Student: The target is Arabidopsis auxin-responsive protein SAUR78: MAKVGKLTKLKSAMKKWPSFAKNHHHSTSSAAVSDELSEDNNLHVVYVGQTRRPYMLRPDIISHPLFQELVDRSSSRSIEQDREIVVACEVVLFEHLLWMLKSGQEGGSVEELAEFYTY
The starting design is an 87-residue minibinder: SPPESEALKRELLRLFDQLAAVDAGTEEARRLIEQIKRTLKRLLKVLYEDVGDEEERAALWKAITELVLFLTKVLKEIKEAIAAANN

Computed backbone of the complex, before any changes:
């Protein structure tokens, strides 16, 4: 089985990755990152993690295929008792997920990404 | 002692070297991928806790997101190769 091409690309990507030991400066991003989604009429509550931390999310986040896969994996079983949306994901990882969805990052496998975020 | 994030980066590079030496359609390759996933999750958490500046965290998260997206694509291909070998 040919293993060389895929693994070689991955190793090369890691070599190009910046060293974490160097200090980080000259950021070009603005510090005035204001919320563009603080409209409260269409927000839905989502409970995240073992502590069930509540998040108020817009429908476009909730309808995203990756988000739906996470919900399906988390607790969408035979019980539809109270329409709560629960995500079995650690809060810190969920913050990264939200950042990724809001920034419009694309790629990867939805199935494998959902498995990555689900505990 | 070096920061935990640097130690985790070194561990990831070591795991990728081991993965490169293993046939893609094997259970060993799958086990290495699971180790890489766990290590990367720890790295994400450590960076979130160690970096308080929102702009600096976003830059680091962008780089890590590219790696996560790439890794999940490679993992899907490896899993498909294992399934095809069992067929």
């Amino acid at each position: 089985m040919a293993k060389v091409g895929k693994l070689t690309k991955l190793k090369s990507a890691m070599k190009k990755w910046p060293s974490f030991a160097k200090n980080h400066h000259h950021s070009t991003s603005s510090a005035a990152v204001s919320d563009e989604l603080s409209e409260d009429n269409n927000l839905h509550v989502v409970y995240v993690g073992q502590t069930r931390r509540p998040y108020m999310l817009r429908p476009d986040i909730i309808s995203h295929p990756l988000f739906q896969e996470l919900v399906d994996r988390s607790s969408s079983r035979s019980i539809e008792q109270d329409r709560e949306i629960v995500v079995a994901c650690e809060v810190v990882l969920f913050e990264h997920l939200l950042w990724m969805l809001k920034s419009g990052q694309e790629g990867g496998s939805v199935e494998e990404l959902a498995e990555f975020y689900t505990y | 002692s070096p920061p935990e994030s640097e130690a985790l980066k070194r561990e990831l590079l070591r795991l990728f070297d081991q993965l490169a030496a293993v046939d893609a359609g094997t259970e060993e390759a799958r086990r290495l991928i699971e180790q890489i996933k766990r290590t990367l999750k720890r790295l994400l958490k450590v960076l979130y806790e160690d970096v308080g500046d929102e702009e600096e965290r976003a830059a680091l998260w962008k780089a890590i997101t590219e790696l996560v997206l790439f890794l999940t694509k490679v993992l899907k291909e490896i899993k498909e190769a294992i399934a095809a070998a069992n067929n």
How does it sit?

Tutor: Its first helix lies against target L7, L10 and M14. The second and third reach target W17 and F20, and a helical surface including L93, H96, W99 and F116. All structures and outcomes here are computed, without experimental confirmation.

Student: The start is our first template, the design to beat. True or false: D to W at position 17, Y to V at 48 and T to L at 72 would cost it some binding.

Tutor: True, predicted binding falls slightly. Binder position 17 trades a salt bridge with target K11 for packing on M14. Position 48 still meets target V92, and 72 adds target F116. The lost charge pair may matter, but the pose also shifts.

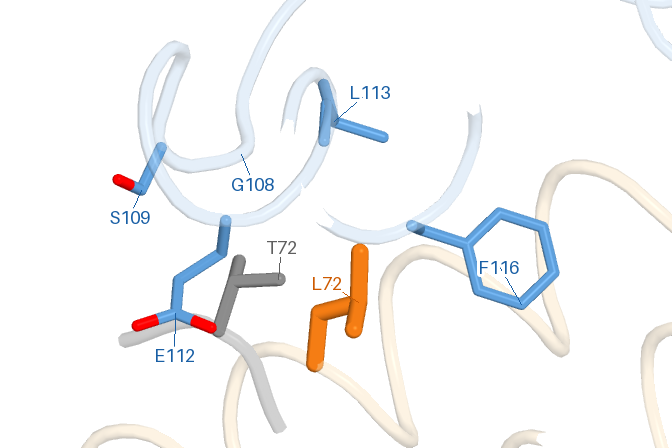
T to L at position 72 near target E112, L113 and F116, with the old side chain gray, the new orange and target residues blue. Only one of the repeated predictions is pictured each time, with dashes for its possible hydrogen bonds; the discussion ignores those that don't recur across predictions.

Student: Would K to R at position 62 and L to A at 67 make the binder better?

Tutor: Probably, yes, and this becomes the template. Arginine lies against target W99, as lysine did. Alanine gives up target M14 but keeps W17, which binder L12 now reaches too. A smaller side chain may let the helices settle closer, though neither substitution is tested alone.

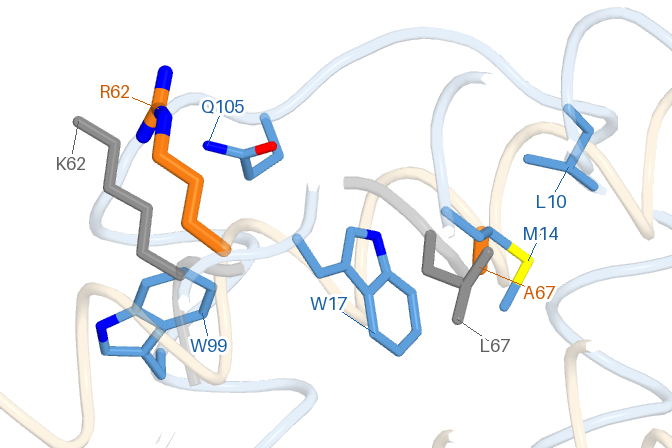
L to A at position 67 and K to R at 62, with target M14, W17 and W99.

Student: Would F to I at position 16, L to F at 60 and R to E at 62 bind less well than the template?

Tutor: No, about as well in the prediction, so the template stays. Isoleucine exchanges target M14 for K11, and phenylalanine keeps target F20 but loses P18. Glutamate still meets target W99, suggesting that this contact needs no positive charge.

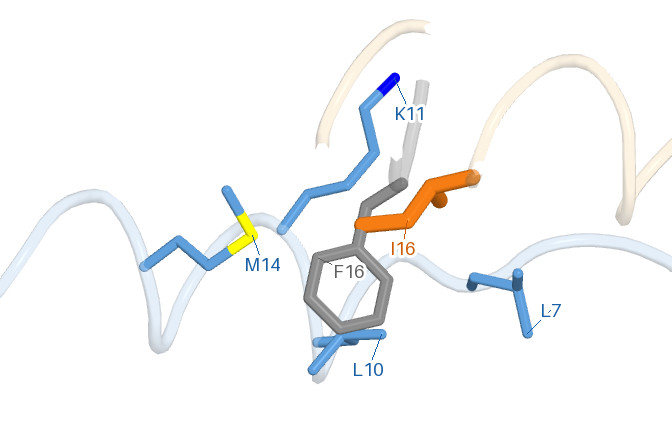
F to I at position 16, with target L7, L10, K11 and M14.

Student: Label K to Q at position 41 with R to W at 62 as gain, loss or neutral for binding.

Tutor: A predicted loss. Glutamine preserves lysine's contacts, including a hydrogen bond to the target F116 backbone. Position 62 leaves target W99 for A13, H26, S27 and Q105 as the pose moves, making the bulky tryptophan the likelier cause.

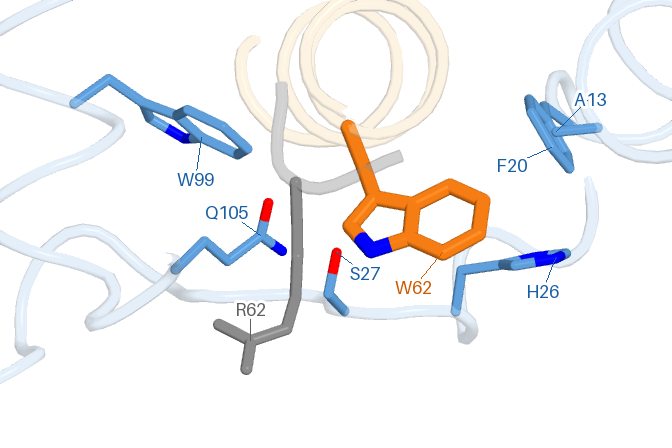
R to W at position 62, with target A13, H26, S27, W99 and Q105.

Student: I'm curious whether D to L at position 50 and K to S at 73 leave the target bound more firmly.

Tutor: Yes, slightly more firmly as modelled, and both enter the template. Aspartate had no stable partner, whereas leucine meets target F20, plausibly because a nonpolar side chain suits that ring. Position 73 lets go of target G108, and the pose shifts.

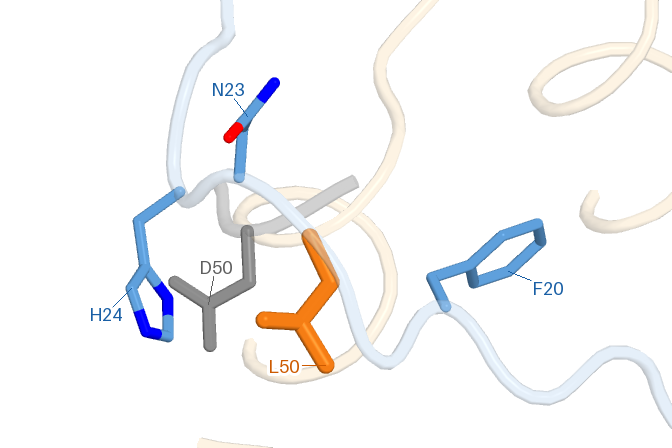
D to L at position 50 near target F20, N23 and H24, with the old binder overlaid on the new pose.

Student: True or false: L to F at position 44 and T to Y at 72 would cost some binding.

Tutor: False; predicted binding is retained, and the template stays. In a shifted pose, phenylalanine swaps target L93 for W17, and tyrosine swaps target L113 for G108. The larger rings seem merely to redistribute packing.

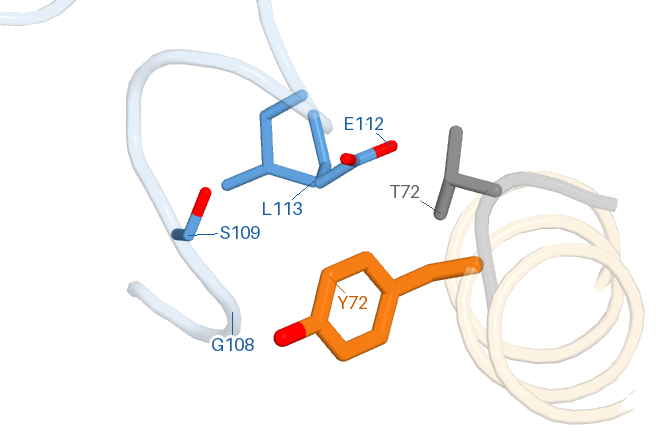
T to Y at position 72, with target G108, E112 and L113.

Student: Would V to H at position 51 and K to N at 76 improve the binder?

Tutor: Probably not; it looks worse. The pose changes, and position 51 trades packing on target F20 for a backbone hydrogen bond with S29. Asparagine only grazes target E112, where lysine rested. Losing either nonpolar cover or a positive charge beside that glutamate could hurt.

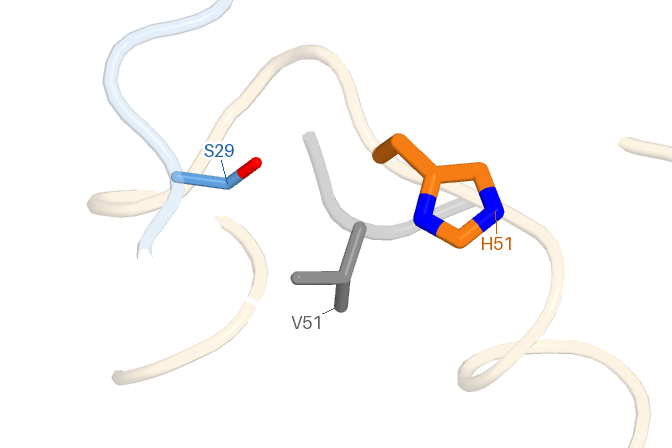
V to H at position 51 near target S29, with the old binder overlaid on the new pose.

Student: Would S to H at position 1, L to Y at 13 and V to M at 22 weaken binding?

Tutor: No, it is expected to stay about level, and none is kept. Position 1 still lacks a lasting contact. Tyrosine hydrogen-bonds to the backbone of target M14 and K15, and methionine's backbone pairs with that of target V4, without evident benefit.

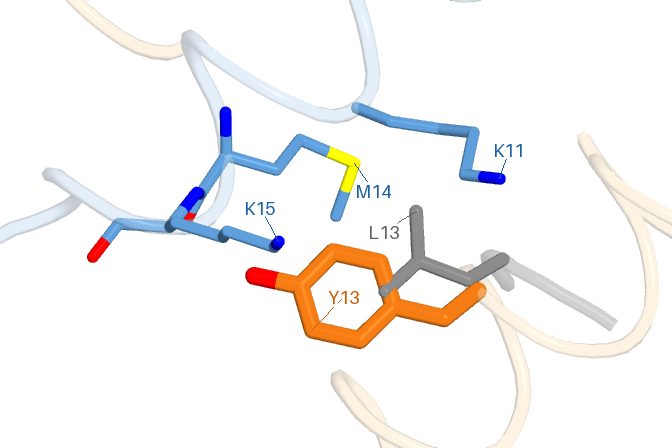
L to Y at position 13, with target K11, M14 and K15.

Student: Is W to Q at position 61 with E to V at 77 a gain, a loss or neutral?

Tutor: A computed loss. Tryptophan spanned target E95, H96 and W99; glutamine hydrogen-bonds to H96 and keeps W99 but loses E95. Valine settles against target K3. Reduced packing, or removing an acid near the target's lysine-rich helix, might be responsible.

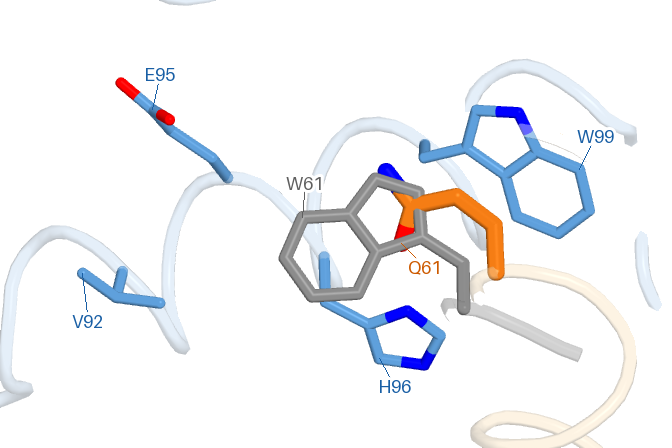
W to Q at position 61, with target E95, H96 and W99.

Student: I wonder whether K to W at position 37 and W to N at 61 hold the target more firmly.

Tutor: No, about as firmly by prediction, so the template stands. Position 37 replaces its salt bridge to target E115 with packing on E115 and F116. Asparagine retains target H96 and W99. Either tryptophan at 61 is dispensable, or the new one compensates.

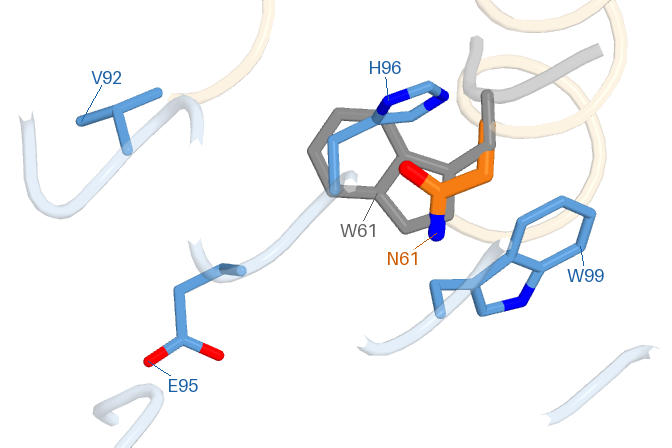
W to N at position 61, with target E95, H96 and W99.

Student: True or false: E to D at position 56, R to Q at 62 and L to A at 75 would sacrifice binding.

Tutor: False; modelled binding holds, and the template is unchanged. The shorter residues at 56 and 75 only brush target F20 and E112, respectively. Glutamine keeps target W99 and adds a hydrogen bond to Q105, perhaps offsetting that.

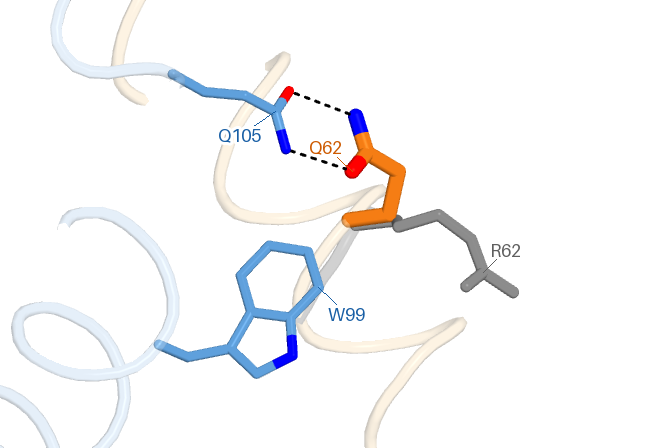
R to Q at position 62, with target W99 and Q105.

Student: Would L to D at position 47 and R to E at 62 make a better binder?

Tutor: Probably not; it looks unchanged, and neither carries forward. Aspartate stays against target F20 and hydrogen-bonds to W17, which may repay the cost of placing a charge beside aromatic rings. Glutamate again maintains contact with target W99.

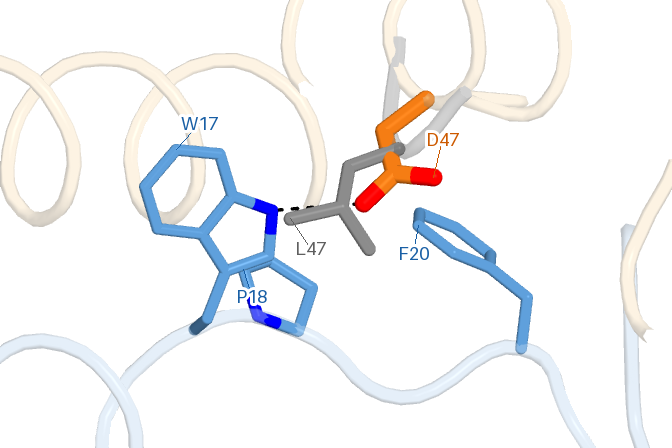
L to D at position 47, with target W17, P18 and F20.

Student: Would the variant with R to A at position 62, L to H at 75 and K to Y at 79 bind less well?

Tutor: Yes, less well in the prediction. Histidine hydrogen-bonds to target E112, but position 79 loses its salt bridges to target E112 and E115, and alanine scarcely reaches target W99. Either loss could matter; this trial cannot separate them.

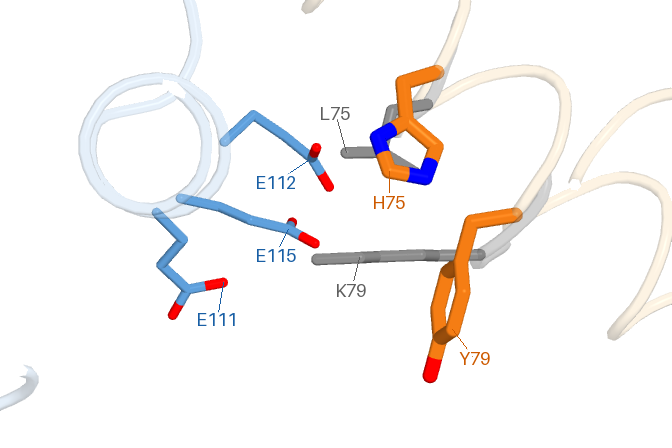
L to H at position 75 and K to Y at 79, with target E111, E112 and E115.

Student: Label L to I at position 44, A to E at 58 and F to L at 70 as gain, loss or neutral.

Tutor: A predicted gain, and all three join the template. Alanine hardly reached target W99, whereas glutamate packs against it and forms a hydrogen bond, chemistry that suits an indole. Isoleucine trades target V92 for W17, and leucine keeps target L10 while exchanging K6 and L7 for K9. Glutamate is a plausible contributor, but its effect is not isolated.

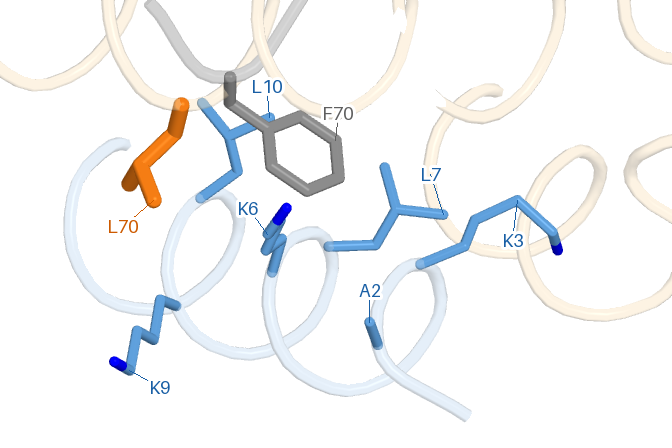
F to L at position 70, with target K6, L7, K9 and L10.

Student: Which design is best overall?

Tutor: This one, predicted to be far better than the start: SPPESEALKRELLRLFDQLAAVDAGTEEARRLIEQIKRTLKRLIKVLYELVGDEEEREALWRAITEAVLLLTSVLKEIKEAIAAANN
It carries I44, L50, E58, R62, A67, L70 and S73.

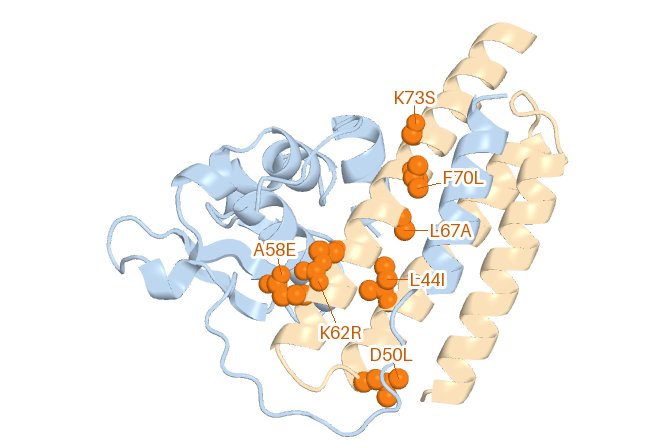
The final complex, with the target pale blue, the binder pale orange and side chains that differ from the start as orange spheres.

Student: What does this target want from a binder?

Tutor: The predictions favor nonpolar cover for target W17 and F20, supplied by binder I44, L50, V51, L60 and a small A67. Binder L13, F16 and L70 line the target's first helix, while binder L40 and V68 meet target F116. Around target H96 and W99, they favor packing mixed with hydrogen bonds, from binder E58, W61, R62 and T65. Opposite charges complete the interface: binder D17 with target K11, binder K45 with target E90, and binder K79 with target E112 and E115.

Because substitutions come in groups, the cautions are inferences. At binder position 62, prefer a long, flexible polar side chain to alanine or tryptophan. Avoid stripping the lysines facing target E112 or the valine beside target F20, and do not expect larger rings or extra hydrogen bonds alone to improve predicted binding.